The target is an N-acetylmuramoyl-L-alanine amidase from Flavobacteriaceae.

Target sequence: MAKSLKADLVVSIHCNASTNNSKGIEVYTFNSFSEDSEPNIKKAISLGMEVLGEGNINLKIEGRGMKFANFQVLRETIGYCPAILIEIGFVTNSDESTYFSEGSNVKAIALAILLGINNHLKNKL

Starting nanobody (VHH), numbered sequentially: QVQLQESGGGLVQAGGSLRLSCVASGRTDSLNNMVWFRQAPGKERKFVAAINDRYRVEAESVKGRFTISRDNAKNTVHLQMNSLKPEDTAVYYCHSEDSDTDDDYWGKGTQVTVSS

Predicted starting complex, target first:
Amino acid sequence: MAKSLKADLVVSIHCNASTNNSKGIEVYTFNSFSEDSEPNIKKAISLGMEVLGEGNINLKIEGRGMKFANFQVLRETIGYCPAILIEIGFVTNSDESTYFSEGSNVKAIALAILLGINNHLKNKL
Amino acid sequence: QVQLQESGGGLVQAGGSLRLSCVASGRTDSLNNMVWFRQAPGKERKFVAAINDRYRVEAESVKGRFTISRDNAKNTVHLQMNSLKPEDTAVYYCHSEDSDTDDDYWGKGTQVTVSS
């Protein structure tokens, strides 16, 4: 739990799946703007924006934008720190499934995410 | 101290367009992201779009219809709103956060009303 670890932010990383030929990266944060969640949702938007930007600029990954959902990992952490969930692409899309099967591409995605996190943290310093 | 001032709201028929502006004044050099939110009566505030020096992002619900941009002086941000729908009716707020202090700045909002 982010509270017990005293984390500054939470980033959950997943691959998406769809019954159609969807593709692209998307970033979620919590979908209820309450007094307890809104401060960290605003910061999560900033963090997601950096991640989407790095993915687009450095890797040419199609961005599906910022999205908002009641995912458990977000719901349970957003009150303590900024929290996002990144869907890096769709395993059901053959081009993206092939892309993700290469270790060097997975490392490149990880680096883009880390650069996005670093850019967000530098803006706080 | 920073002040944000929105303008450009109004009444428009569905399918129409509006262009919102947000002017930042005061000590603006530590502002990073400029963000548009909107809030319909009785609803929670919703993200619309954001821009900084390197990136822009529009919410999925408005992608392809709304475009955020910033002028060369970087003290004015615009939201071009095309193909407006009645569900776009809301007060639109400009927001920024001071990257050094985490101080939170909001404009007073500009009303957008889209009639069918």

All structures and binding outcomes described here are computed predictions, not measurements.

For binding to the target, editing the binder's Arg54 to Ile and Ser99 to Arg is predicted to be beneficial. In CDR2, position 54 trades a salt bridge with target Glu54 for packing against Gly53 and Ile57, a helical surface that plausibly suits a nonpolar side chain. In CDR3, position 99 still rests on target Asn123 but loses a hydrogen bond to its backbone. Neither edit can be credited alone, and both carry forward in the incumbent, the best design so far.

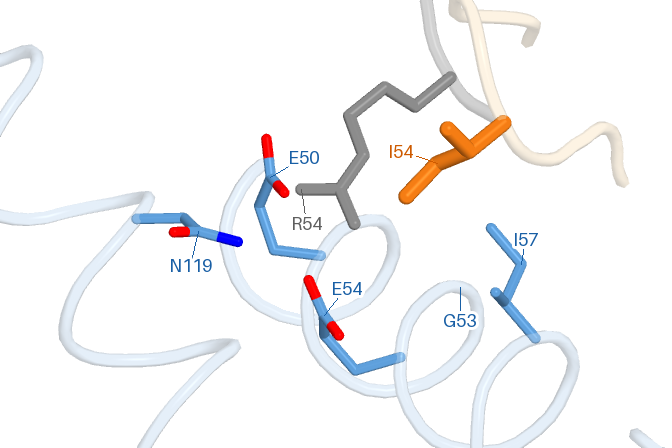
Arg54 to Ile, with the old side chain in gray, the new one in orange and target residues, including Gly53, Glu54 and Ile57, in blue. Here and below, any dashes link polar atoms that lie close in one sampled model; some don't hold up in repeat predictions, and the text doesn't count them.

The design with Tyr55 to Phe and Asp98 to Tyr greatly underperforms the incumbent in predicted binding. Tyr55 in CDR2 lies against target Met49, Leu52, Gly53 and Asn56, whereas Asp98 in CDR3 only grazes target Lys124. No reliable complex emerges, so the effects of losing a hydroxyl and exchanging an acid for a ring cannot be separated.

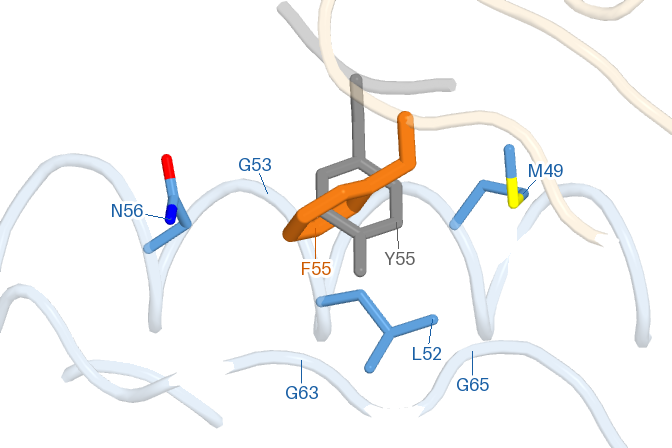
Tyr55 to Phe, beside target Met49, Leu52, Gly53 and Asn56.

Computationally, the binder carrying Tyr55 to Thr and His95 to Gln binds less favorably than the incumbent. The shorter Thr55 keeps target Met49 and Gly53 but no longer reaches Leu52 or Asn56. In CDR3, Gln95 scarcely meets target Lys42, against which the histidine packs. Either loss of ring surface could account for the decline.

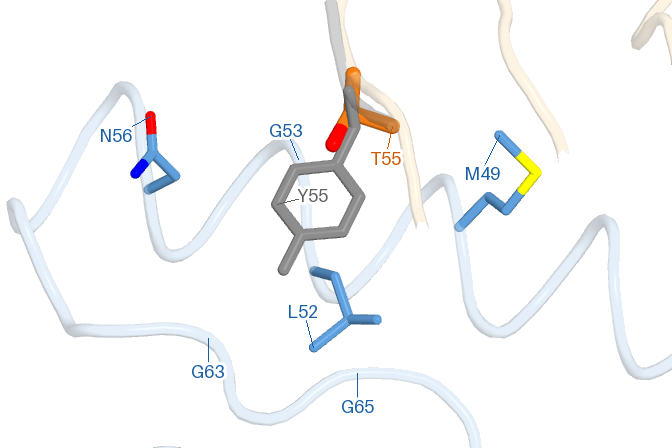
Tyr55 to Thr, with target Met49, Leu52, Gly53 and Asn56.

With Arg99 to Gln and Asp102 to Pro, the modelled interaction is severely weakened. In the incumbent's CDR3, Arg99 rests on target Asn123 and Asp102 forms salt bridges with target Lys43 and Lys124. Proline removes that negative charge and may distort the loop, but the binder's placement is too uncertain to confirm this.

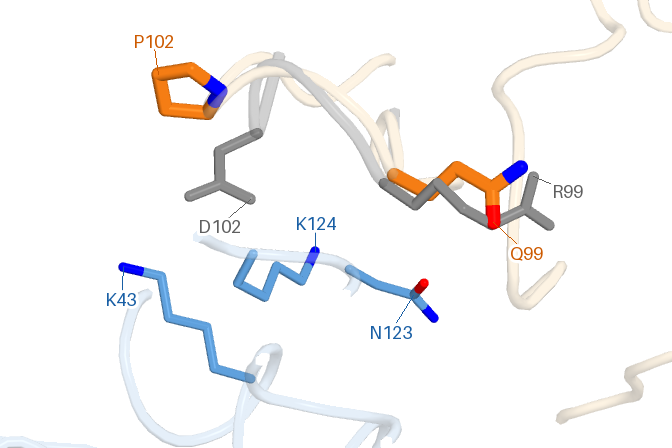
Arg99 to Gln and Asp102 to Pro, near target Lys43, Asn123 and Lys124.

Editing Val57 to Ile and Asp102 to His is predicted to be very harmful to binding. Isoleucine adds bulk where Val57, in CDR2, meets target Met49 and Gly65, and histidine takes an acid away from the target lysines. Without a dependable structure, neither change can be singled out.

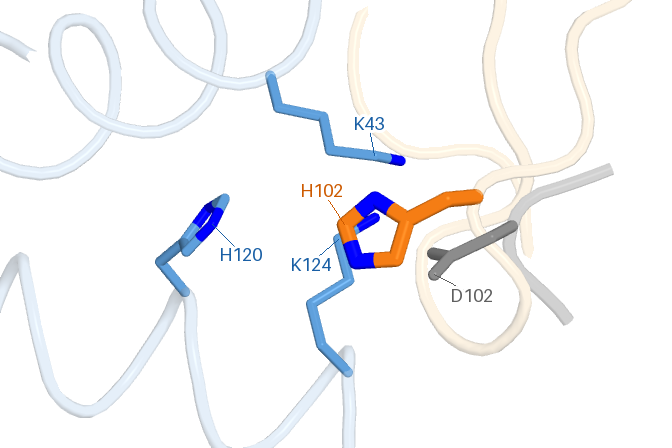
Asp102 to His, overlaid on the incumbent's pose, with target Lys43, His120 and Lys124.

The design with Asn33 to Val and Asp102 to Trp falls far below the incumbent in computed binding. In CDR1, Val33 touches target Ser46 but lacks the asparagine's hydrogen bond to it and its contact with Met49. Trp102 lies against target Lys43, His120 and Lys124 without forming salt bridges. Packing appears a poor substitute for polar pairing at one or both sites.

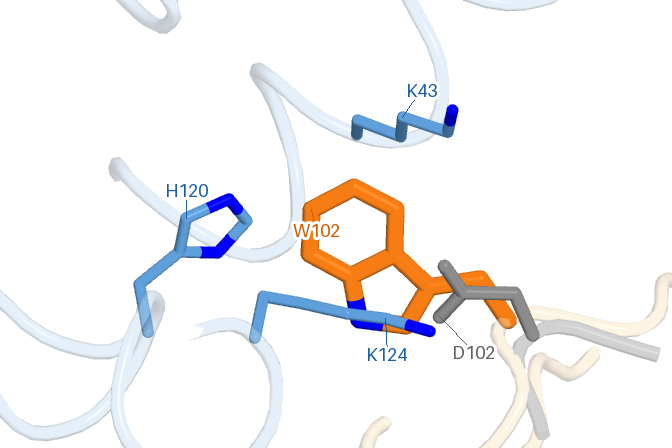
Asp102 to Trp, beside target Lys43, His120 and Lys124.

The binder carrying Arg99 to Asn alone is predicted to bind less well than the incumbent. Both residues pack against target Asn123, but the binder's Asp102 stops packing against target Lys124. The longer arginine may help seat CDR3, although the contacts at position 99 do not explain the difference.

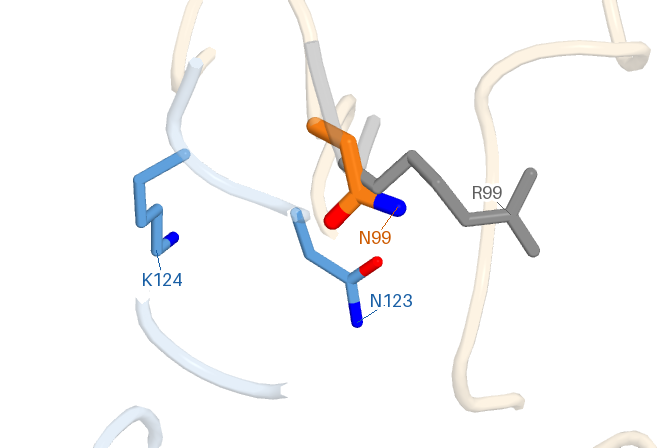
Arg99 to Asn, with target Asn123 and Lys124.

With Tyr55 to Arg and Asp102 to Tyr, the predicted interaction is much weaker. A flexible cation replaces the ring covering the target helix from Met49 to Asn56, and a neutral ring replaces the acid facing target Lys43 and Lys124. Either could be costly, but no trustworthy arrangement of the complex is available to show which.

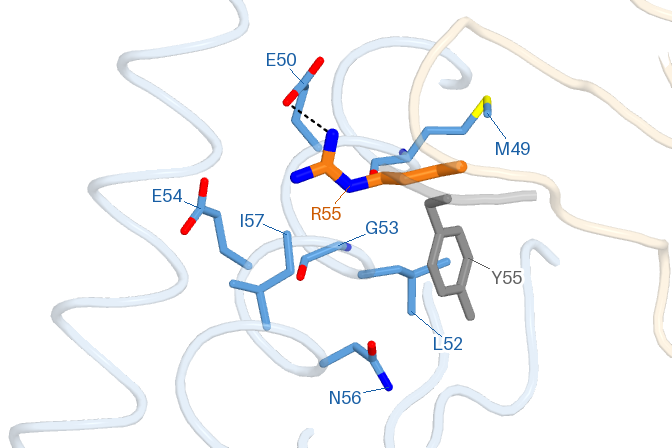
Tyr55 to Arg, near target Met49, Glu50, Gly53 and Glu54.

For predicted binding, Asp98 to Gln is inconsequential, and the edit is not kept. Either side chain only brushes target Lys124. Elsewhere, the binder's Glu97 loses its salt bridge to target Lys43, Asp102 loses its salt bridge and packing with target Lys124, and Asp100 gains a backbone-to-backbone hydrogen bond with target Asn123. The new bond may compensate, or the lost contacts may be dispensable.

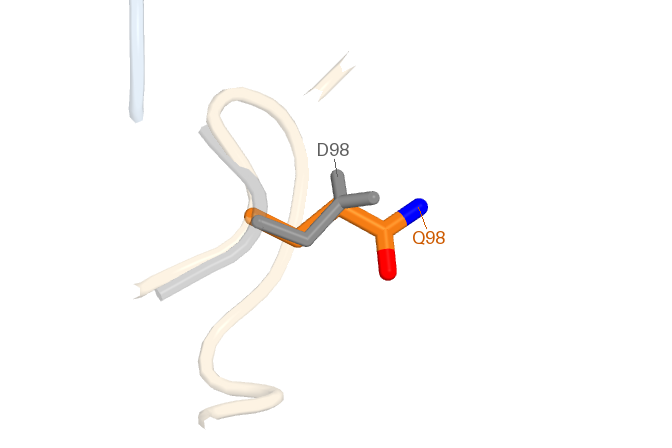
Asp98 to Gln, with no target residue close enough to be drawn.

The design with Ile54 to His and Val57 to Tyr trails the incumbent by a wide margin in modelled binding. His54 retains the contacts with target Gly53 and Ile57, while Tyr57 keeps target Met49 and Gly65 and adds Met66. The salt bridge from binder Glu97 to target Lys43 disappears, but it also does so harmlessly in the preceding design. The rings may fit poorly, though the contacts leave this large drop unexplained.

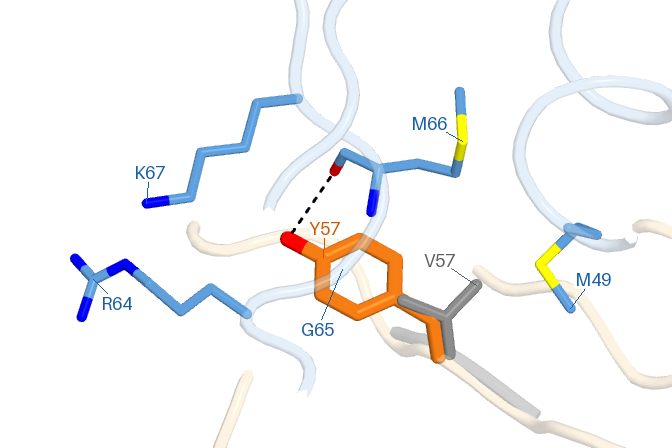
Val57 to Tyr, beside target Met49, Gly65 and Met66.

Computationally, the binder carrying Asn33 to Met binds unfavorably compared with the incumbent. Methionine lies against target Ile45 and Ser46, giving up the hydrogen bond to Ser46 and the contact with Met49. As valine loses the same interactions, this site probably prefers a small polar side chain that can pair with the serine.

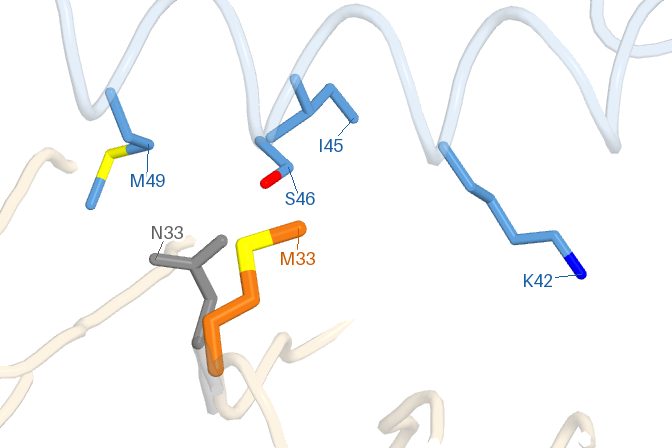
Asn33 to Met, with target Ile45, Ser46 and Met49.

With Asp102 to Thr alone, the computed interaction is weakened. The neutral threonine forms no salt bridge with target Lys43 or Lys124 and hardly reaches the latter. The binder's Asn32 also loses a hydrogen bond to target Ser46. This isolated edit suggests that negative charge at position 102 matters, consistent with the declines in designs containing Pro, His, Trp or Tyr there.

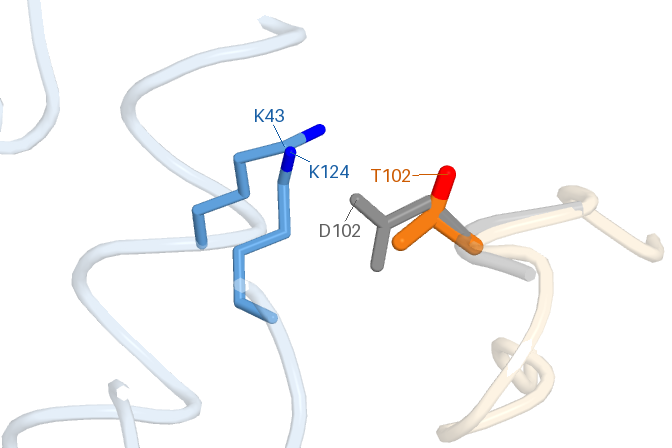
Asp102 to Thr, near target Lys43 and Lys124.

Editing Asn52 to Asp is predicted to be highly detrimental to binding. Asn52, in CDR2, makes only glancing contact with target Met49 and Glu50, yet the edited binder cannot be placed with confidence. Because aspartate is nearly the same size, repulsion from Glu50 or the cost of partly burying a charge is a plausible cause.

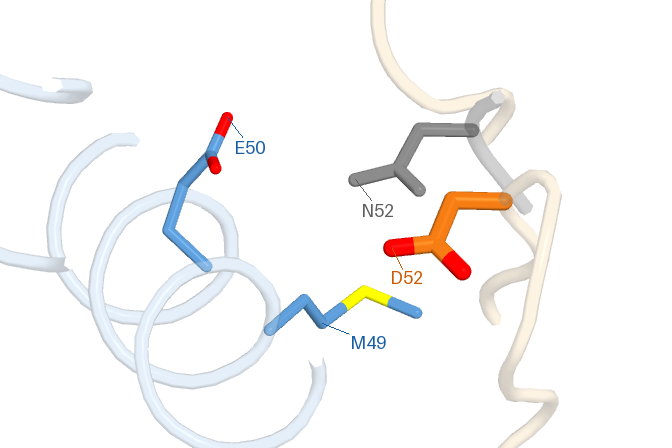
Asn52 to Asp, beside target Met49 and Glu50.

The design with Tyr55 to Phe and Arg99 to Gly performs far worse than the incumbent in predicted binding. Phenylalanine removes the hydroxyl from the ring on the target helix, and glycine removes the side chain resting on target Asn123, perhaps loosening CDR3. Neither design containing Phe55 yields a reliable complex, which hints at a role for the hydroxyl, but each carries a second edit.

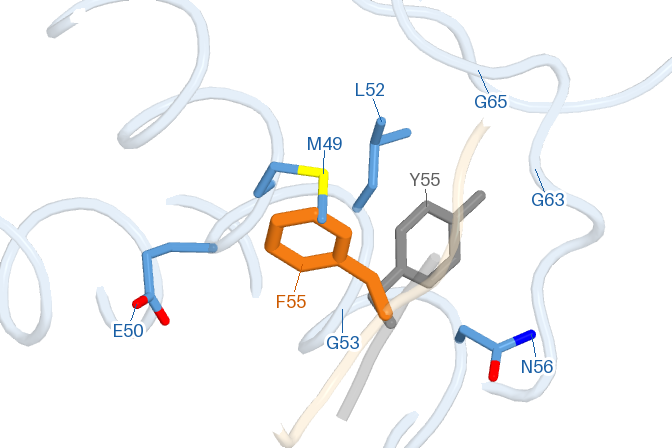
Tyr55 to Phe, overlaid on the incumbent's pose, with target Met49, Leu52, Gly53 and Asn56.

The binder carrying Val57 to Thr is predicted to bind more favorably than the incumbent and replaces it. Position 57 keeps target Gly65 and exchanges Met49 for Met66. The binder's Phe47 also gains Met66, and Asn32 moves its hydrogen bond from target Ser46 to Glu50. Contact between position 57 and Met66 occurs in poorer designs too, so it is unlikely to be the whole explanation. Threonine keeps valine's compact, branched shape, and its hydroxyl may better suit the nearby target backbone.

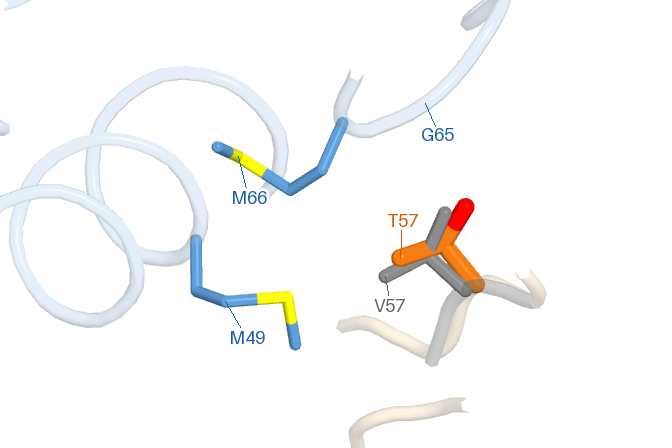
Val57 to Thr, with target Met49, Gly65 and Met66.

With Asp29 to Phe, the modelled interaction is preserved at about the new incumbent's level, and the edit is not kept. This CDR1 position makes no lasting contact with the target in either form, which probably explains its tolerance of such different chemistry.

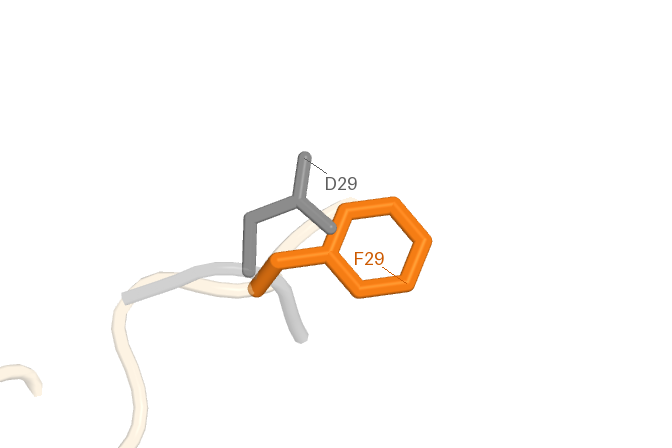
Asp29 to Phe, with no target residue near enough to be shown.

The best design overall carries Arg54 to Ile, Val57 to Thr and Ser99 to Arg. Its interface is confidently modelled, and its predicted binding is far better than that of the starting nanobody.

Final sequence: QVQLQESGGGLVQAGGSLRLSCVASGRTDSLNNMVWFRQAPGKERKFVAAINDIYRTEAESVKGRFTISRDNAKNTVHLQMNSLKPEDTAVYYCHSEDRDTDDDYWGKGTQVTVSS

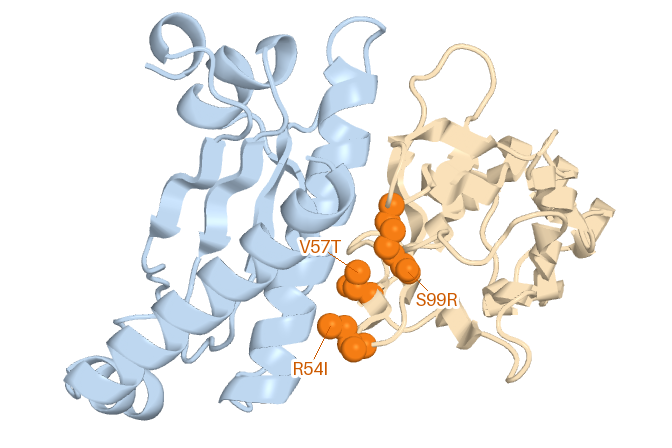
The final complex, with the target in pale blue, the binder in pale orange and side chains that differ from the start as orange spheres.

Against this target, the predictions favor a CDR2 that covers the helix from Met49 to Ile57 and the neighboring Gly65 and Met66. The preferred binder residues are an aliphatic Ile54 (introduced together with Arg99), an aromatic Tyr55 and a compact, polar Thr57. In CDR1, they favor a hydrogen-bonding Asn33 opposite target Ser46. In CDR3, they favor a long Arg99 against target Asn123 and an acidic Asp102, which joins Glu97 and Asp104 in facing target Lys42, Lys43 and Lys124.

The framework also carries part of the interface, although its preferences remain untested. Binder Phe37 and Phe47 cover a hydrophobic patch around target Ile45, Trp106 rests on target Lys42, and Glu44, Arg45 and Glu60 pair with target Ser32, Glu38 and Lys67, respectively.

The predictions disfavor an acid at binder position 52, loss of the acid at 102 and a nonpolar residue at 33. Replacing Tyr55 or placing rings at 54 and 57 also looks unfavorable, though that evidence comes only from paired edits.